# Nanobody design against an Imperialibacter PemK/MazF family toxin

Target, a type II toxin-antitoxin system toxin: MISVRKGDIVRIDFPFSDGIGTKPRPALVISNEAIHKTGDVSVVQISSKEKSDSLSLPINDADLTKALPLKSYIRIHKIFVVESEMISDVLSSLNPEKYRVVADRITQLIR

Starting nanobody (VHH): QVQLQESGGGLVQAGGSLKLSCTASGLTVSSYVMGWFRQIARKKREFVASIIPFDDITNYLDSVKGRFIISRDDAKNTLYLQMNSLKPEDTAVYYCAARGRVSPYYDESRFDYWGQGTQVTVSS

Backbone model:
């Protein structure tokens, strides 16, 4: 339903098992159109909690097309495939320069 | 080849507690959606609890909510189910299960890997 692109920061709704209500969480889209056509989206976890390890990249307001409500961090090792129907909104997007930094850091973890 | 091995089942009096363990090999519990299911006789396996590694989001079957606690130990690559205030209707074979894809659905057909099960029997 919602069209997403690489670099978008999306809201993912995790439904409760009883089907009433959801737990919304932000995530960074790292997959392209070829993957999206399968009904899957690959994402990286975004957290509002600062971690003192080498696996968090801070997001600054200048990195975004639209400010996020809380200071946020990209958890570069927390990569997941979610079904696209779980995505309910596009909250913001990373500018291309910041996305490239994130992608390079993720690539370093898997080489 | 993924292996999931449950342990910790047994006989317990109503009101008692048990802690189930599921040790994984061939997958990392911190990267998979992990869950517990239970089966009474020849019925379909019933969803009990899940933990999604995305921000450790948990879900529970309504009848166990507040009594059961799902958790994991990443260093031991082990999933747990703490079962408190046990009732005779909790008697079942409990199964550990895993899937890599995050989905809005919780039925047994959505999980790819399964353990052999461990019997929990709650006496009145």
């Amino acid at each position: 339903m919602i069209s997403v692109r690489k670099g978008d920061i999306v809201r993912i709704d995790f439904p409760f098992s009883d089907g009433i209500g959801t737990k919304p969480r932000p995530a960074l889209v790292i997959s392209n159109e070829a993957i999206h056509k399968t009904g899957d989206v690959s994402v990286v976890q975004i957290s509002s909690k600062e971690k003192s390890d080498s696996l968090s990249l801070p997001i600054n307001d200048a990195d975004l097309t639209k400010a996020l409500p809380l200071k946020s961090y990209i958890r570069i090792h927390k990569i997941f495939v979610v079904e696209s129907e779980m995505i309910s909104d596009v909250l913001s997007s990373l500018n291309p320069e910041k996305y490239r930094v994130v992608a390079d850091r993720i690539t370093q973890l898997i080489r | 080849q993924v292996q999931l091995q449950e342990s910790g089942g047994g006989l317990v009096q109503a009101g008692g507690s048990l802690k189930l363990s599921c040790t994984a090999s061939g997958l990392t519990v911190s990267s998979y959606v992990m869950g517990w299911f239970r089966q009474i006789a020849r019925k379909k396996r019933e969803f009990v609890a899940s933990i999604i590694p995305f921000d450790d989001i948990t879900n529970y079957l309504d009848s166990v909510k507040g009594r059961f606690i799902i958790s994991r130990d990443d260093a031991k690559n082990t999933l747990y189910l703490q079962m408190n205030s046990l009732k005779p209707e909790d008697t079942a074979v409990y199964y550990c299960a895993a899937r890599g894809r995050v989905s809005p659905y919780y039925d047994e057909s959505r999980f790819d890997y399964w353990g052999q099960g461990t019997q929990v029997t709650v006496s009145s």

Residues are numbered sequentially along each chain, without an antibody numbering scheme. All structures and binding outcomes here were computed by a structure prediction model rather than measured.

The site combined hydrophobic target residues, including Phe14, Phe80, Val82 and Met86, with basic Lys23 and Arg25 and acidic Asp40, Glu83 and Glu85. The nanobody's CDR2 lay against Phe14, Phe80 and the basic pair. Its CDR3 paired with the target strand at Val81 and Glu83 and also reached the stretch from Pro15 to Ser17. Each round tested a change to the incumbent, the best design up to that point.

## Round 1: Y105F

Binder Tyr105, in CDR3, packed against target Glu85 and hydrogen-bonded to it. With phenylalanine there, the design scored far below the incumbent, and the model could not place it confidently. The change removed only a hydroxyl, which suggests that the bond to the carboxylate mattered greatly.

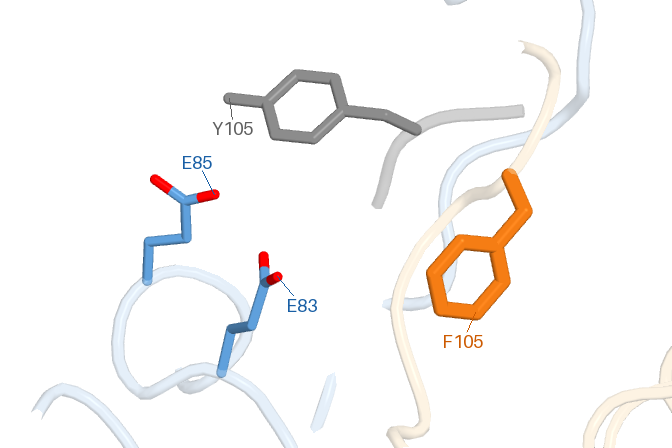
Y105F beside target Glu83 and Glu85, with the old side chain in gray, the new one in orange and target residues in blue. The close-ups each come from a single predicted structure, whose polar contacts are dashed; the text counts only contacts that most of the models share.

## Round 2: V102I

Val102 in the binder's CDR3 rested on target Phe14, Val82 and Met86, while its backbone paired with those of Val81 and Glu83. Isoleucine scored far above the incumbent and was carried forward. It kept these contacts and also reached Phe80, and binder Asp55 gained a backbone hydrogen bond to target Gln45. The extra carbon probably filled the hydrophobic patch better while preserving the β-branching that suits strand pairing.

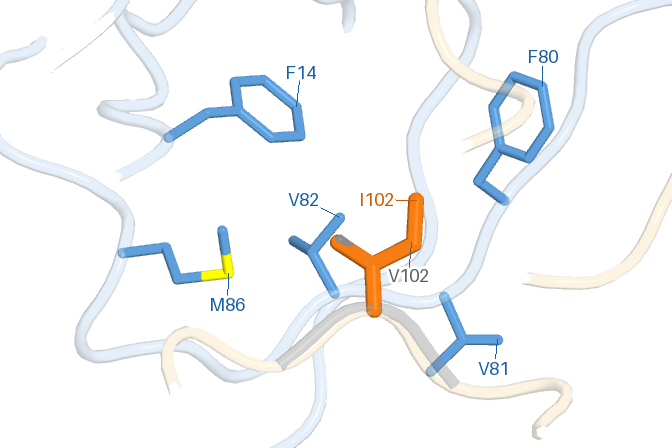
V102I among target Phe14, Phe80, Val81, Val82 and Met86.

## Round 3: Y105W

Tryptophan replaced binder Tyr105, the partner of target Glu85. The variant scored far below the incumbent. Trp105 only grazed Glu83, binder Pro104 came away from Glu83 and Glu85, and Ile102 lost its backbone bond to Glu83. Binder Asn59 gained a hydrogen bond to target Lys23, and Arg99 a salt bridge to Glu83, without making up the loss. The bulkier indole apparently could not put its donor where the hydroxyl had been.

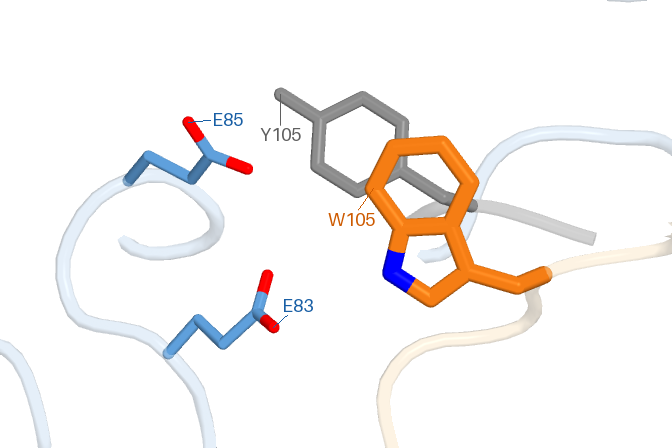
W105 and the tyrosine it replaced in Y105W, near target Glu83 and Glu85.

## Round 4: F54P

Binder Phe54, in CDR2, lay against target Ile12, Phe14, Arg25, Ala27, Gln45 and Phe80. Proline in its place scored far below the incumbent, with no reliable binding mode. It probably left much of that pocket empty and may also have bent the loop.

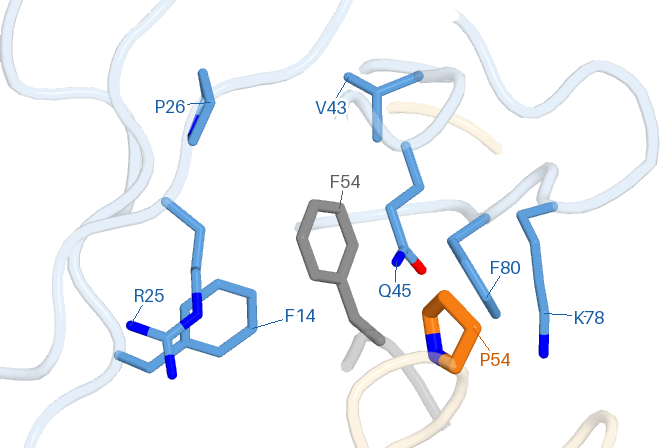
F54P laid onto the earlier design's pose, with target residues including Phe14, Arg25, Gln45 and Phe80.

## Round 5: D55E

In CDR2, binder Asp55 packed against target Arg25 and formed a salt bridge with it, while its backbone bonded to Gln45. Lengthening it to glutamate gave a design that scored below the incumbent. The salt bridge and backbone bond survived, but the packing moved from Arg25 to Gln45. Binder Phe54 lost touch with target Ile12, and binder Arg110 gained a salt bridge to Glu83. The longer side chain may have nudged CDR2 out of its seat.

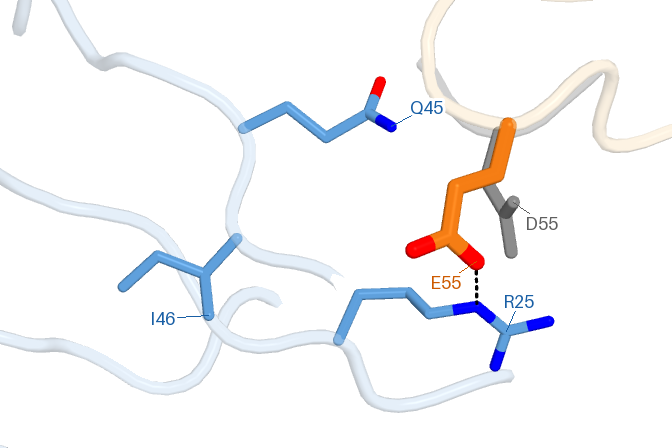
D55E with target Arg25, Gln45 and Ile46.

## Round 6: F54S

This change put serine in place of binder Phe54, whose ring sat in the pocket lined by target Phe14 and Phe80. The design scored far below the incumbent and could not be docked with confidence. Serine lacks proline's backbone constraint, so lost hydrophobic bulk was the likeliest cause common to both results.

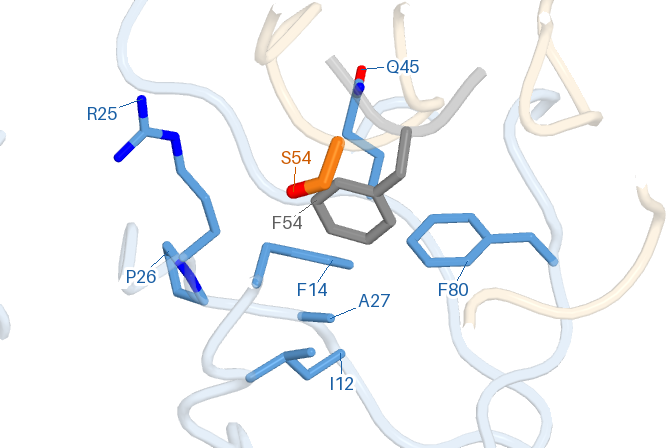
F54S with target residues including Ile12, Phe14, Arg25, Ala27 and Phe80.

## Round 7: I102F

Binder Ile102, which touched target Phe14, Phe80, Val82 and Met86, became phenylalanine. The result scored below the incumbent. Phe102 kept the same partners and strand pairing, but binder Phe54 lost target Ile12. Binder Asp55 bonded to Gln45 through its side chain instead of its backbone, and Arg110 formed a salt bridge to Glu83. The ring may have been too large for the patch, shifting CDR2.

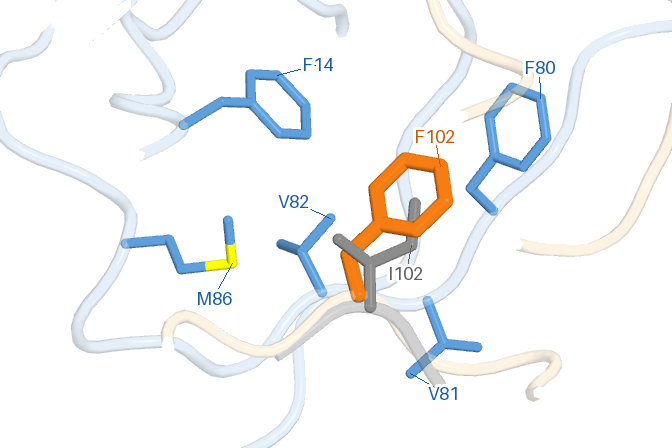
I102F among target Phe14, Phe80, Val81, Val82 and Met86.

## Round 8: S103V

Ser103, in the binder's CDR3, sat against target Glu83 and hydrogen-bonded to it. Valine scored far below the incumbent and left the pose uncertain. It offered the carboxylate no side-chain donor, and its branch may have crowded the spot.

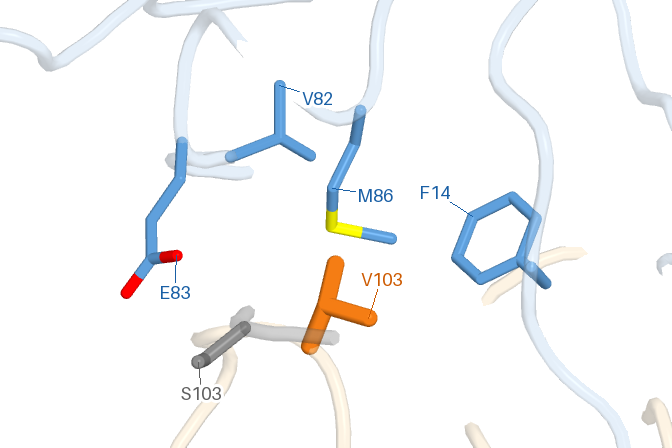
S103V near target Phe14, Val82, Glu83 and Met86.

## Round 9: F54M

Methionine took the place of binder Phe54 in the pocket between target Ile12, Phe14, Arg25, Ala27, Gln45 and Phe80. It scored below the incumbent, though the drop was smaller than with proline or serine. Met54 retained Phe14, Ala27 and Phe80 but lost the others, and binder Asp55 lost its backbone bond to Gln45. A flexible hydrophobic chain seemed to fill only part of the space the ring had occupied.

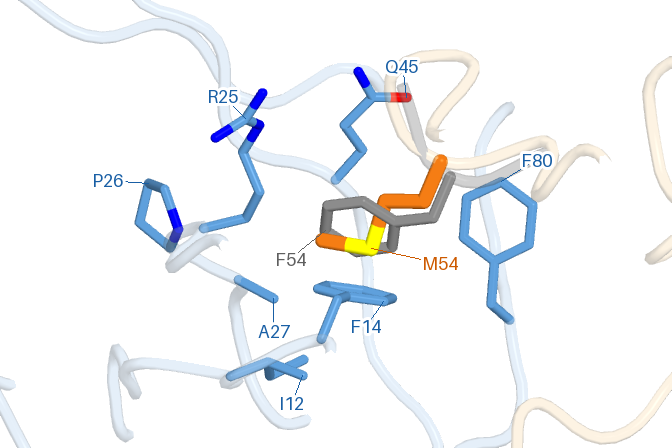
F54M with target residues including Ile12, Phe14, Arg25, Ala27, Gln45 and Phe80.

## Round 10: R101M

Binder Arg101, in CDR3, formed a salt bridge with target Asp40 and leaned on Glu83. With methionine, the design scored below the incumbent. Met101 packed against Asp40, Val81 and Glu83 but carried no charge. Between these acidic residues, added packing apparently could not replace the salt bridge.

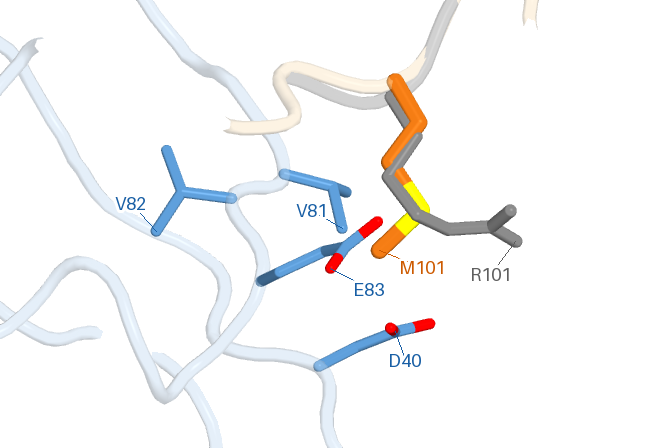
R101M with target Asp40, Val81, Val82 and Glu83.

## Round 11: Y106L

Tyr106, in the binder's CDR3, covered target Pro15, Phe16 and Ser17 and hydrogen-bonded to the Pro15 backbone. The leucine variant scored far below the incumbent. Leu106 made no lasting contact with the target, although binder Asn59 now packed against Ser17. Leucine was probably too short to reach and had no hydroxyl, but the round did not separate those two losses.

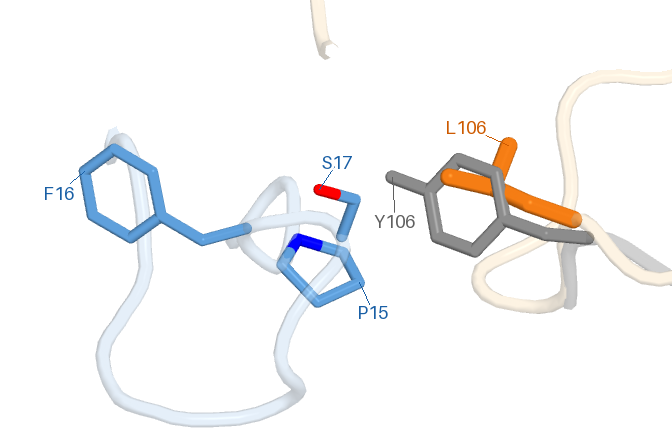
Y106L beside target Pro15, Phe16 and Ser17.

## Round 12: P104M

Binder Pro104, nestled among target Pro15, Glu83, Glu85 and Met86, was changed to methionine. This CDR3 variant scored far below the incumbent. Met104 touched Glu85 and Met86 and made a backbone hydrogen bond to Glu83, but it lost Pro15, and binder Tyr105 came off Glu85 entirely. Proline's rigidity had probably held the turn that aimed the tyrosine.

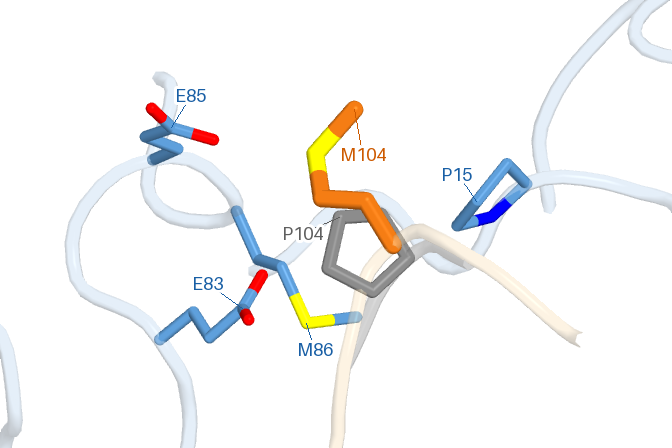
P104M among target Pro15, Glu83, Glu85 and Met86.

## Round 13: S103E

Glutamate was substituted for binder Ser103, the hydrogen-bond partner of target Glu83. The design scored far below the incumbent, and no dependable pose emerged. A small donor had given way to a larger acid beside another acid, so repulsion and crowding were both plausible.

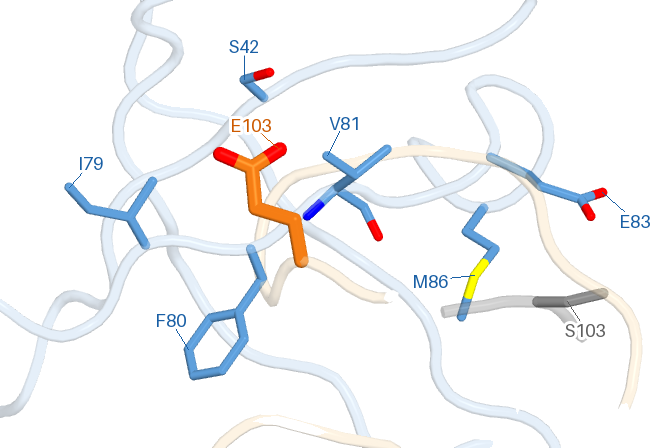
S103E laid onto the earlier design's pose, with target residues including Phe80, Val81, Glu83 and Met86.

## Round 14: T58N

Binder Thr58, in CDR2, met the target only through a backbone hydrogen bond to Lys23. Asparagine there scored below the incumbent. Asn58 held no stable contact, and binder Asp55 switched its Gln45 bond from backbone to side chain. The effect was probably indirect, since threonine favors an extended backbone more than asparagine does.

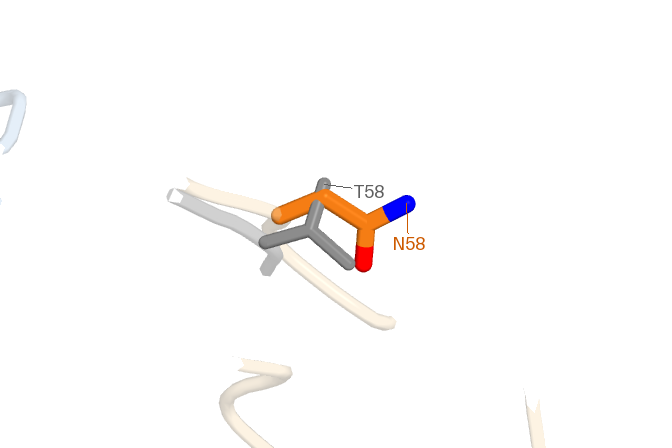
T58N, with no target residue close enough to be drawn.

## Round 15: R101K

Lysine replaced binder Arg101, which paired with target Asp40 and lay against Glu83. The variant scored above the incumbent and succeeded it, now carrying V102I/R101K. Lys101 preserved both interactions and added packing against Val81. Methionine had also reached Val81, so the likely advantage was a slimmer chain that made this contact while keeping the positive charge.

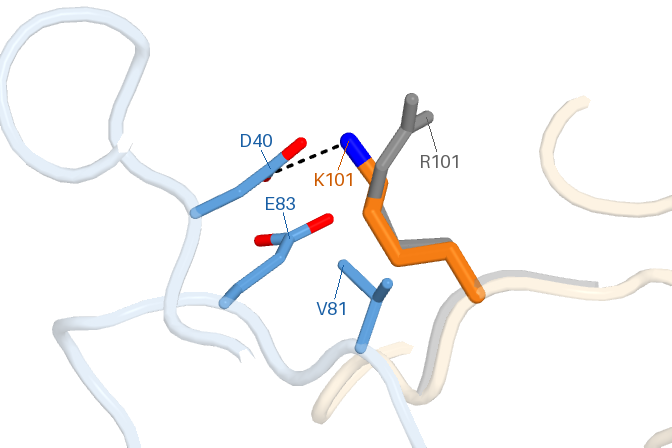
R101K with target Asp40, Val81 and Glu83.

## Round 16: N59V

In the incumbent, binder Asn59 of CDR2 only brushed target Pro15, Phe16 and Ser17. Valine scored about level with it and was not adopted. Val59 lightly touched Pro15 and Ser17. In the binder's framework, Phe47 and Tyr60 lost their contacts with Ser17, while Asp62 moved away from the like-charged target Asp18. These effects may have cancelled, or this edge may have contributed little.

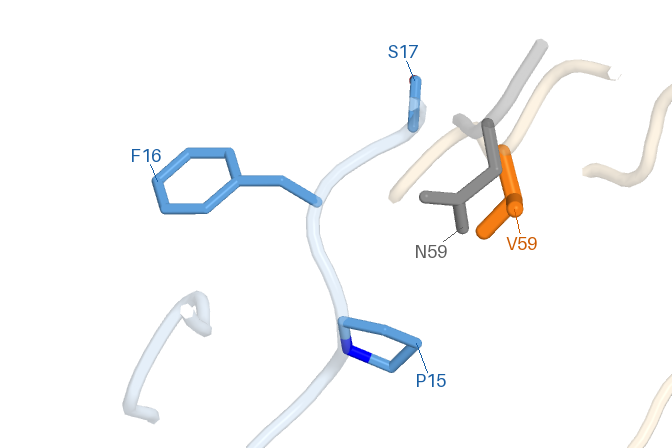
N59V near target Pro15, Phe16 and Ser17.

## Round 17: S103Y

Binder Ser103, hydrogen-bonded to target Glu83, became tyrosine. The design scored far below the incumbent, and the model did not settle on a pose. A hydroxyl on a large ring was evidently no substitute. Together with valine and glutamate, this suggested that the position had room only for a small residue, preferably a donor.

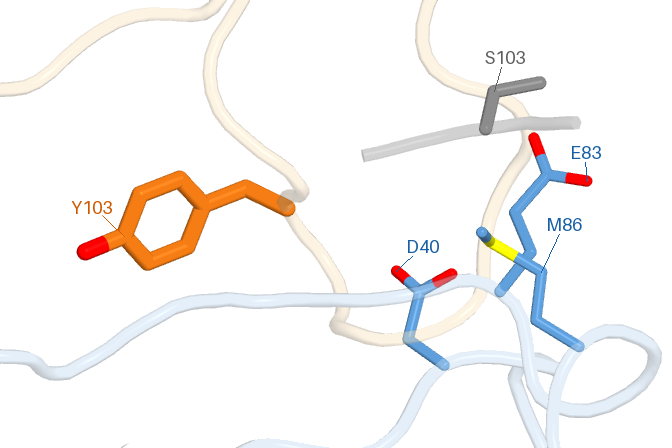
S103Y laid onto the earlier design's pose, with target Asp40, Glu83 and Met86.

## Round 18: T58G

Glycine replaced binder Thr58, whose backbone bonded to target Lys23. It scored far below the incumbent, without a trustworthy pose. Glycine can make the same backbone bond in principle, so its flexibility may have loosened this part of CDR2.

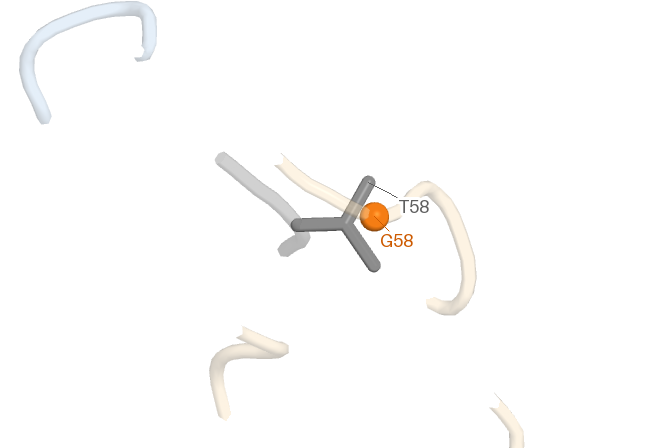
T58G, with no target residue near enough to show.

## Round 19: T58S

Serine removed just a methyl group from binder Thr58, the backbone partner of target Lys23. This design scored below the incumbent. The Lys23 bond remained, but binder Phe54 no longer packed against target Ile12, nor Asp55 against Arg25. All three substitutions here fitted the idea that threonine's β-branch helped to hold CDR2 in shape.

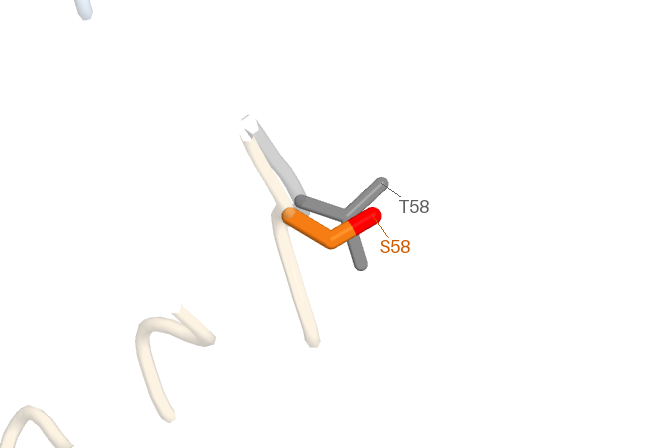
T58S, with no target residue within drawing range.

## Final design: V102I/R101K

The best design overall was the incumbent from round 15: QVQLQESGGGLVQAGGSLKLSCTASGLTVSSYVMGWFRQIARKKREFVASIIPFDDITNYLDSVKGRFIISRDDAKNTLYLQMNSLKPEDTAVYYCAARGKISPYYDESRFDYWGQGTQVTVSS

It scored far above the starting nanobody, and its predicted interface was of moderate confidence.

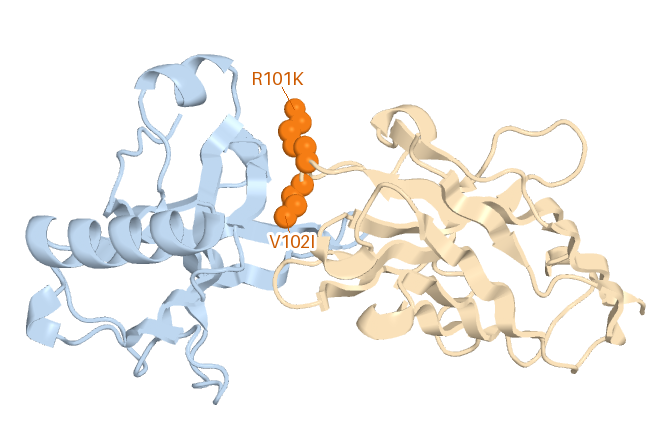
The final complex, with the target in pale blue, the binder in pale orange and the side chains changed by V102I/R101K as orange spheres.

## What the target wants from a binder

The predictions favored hydrophobic side chains fitted closely around target Phe14 and Phe80. Binder position 54 did best with an aromatic ring, and position 102 with isoleucine, which surpassed both the smaller valine and the larger phenylalanine while pairing with the target strand.

On the acidic side, they favored a positive residue at binder position 101 for target Asp40, preferably lysine, along with a small serine at 103 for Glu83 and a tyrosine hydroxyl at 105 for Glu85. Tyrosine at 106 suited the Pro15 to Ser17 stretch, and aspartate at 55 suited Arg25 better than glutamate did. Binder Pro104 and Thr58 appeared to hold their loops in shape, while position 59 tolerated valine.

The changes to avoid, according to the predictions, were shrinking residue 54, enlarging residue 103, neutralizing residue 101, replacing either tyrosine at 105 or 106, and giving up the proline at 104 or the threonine at 58.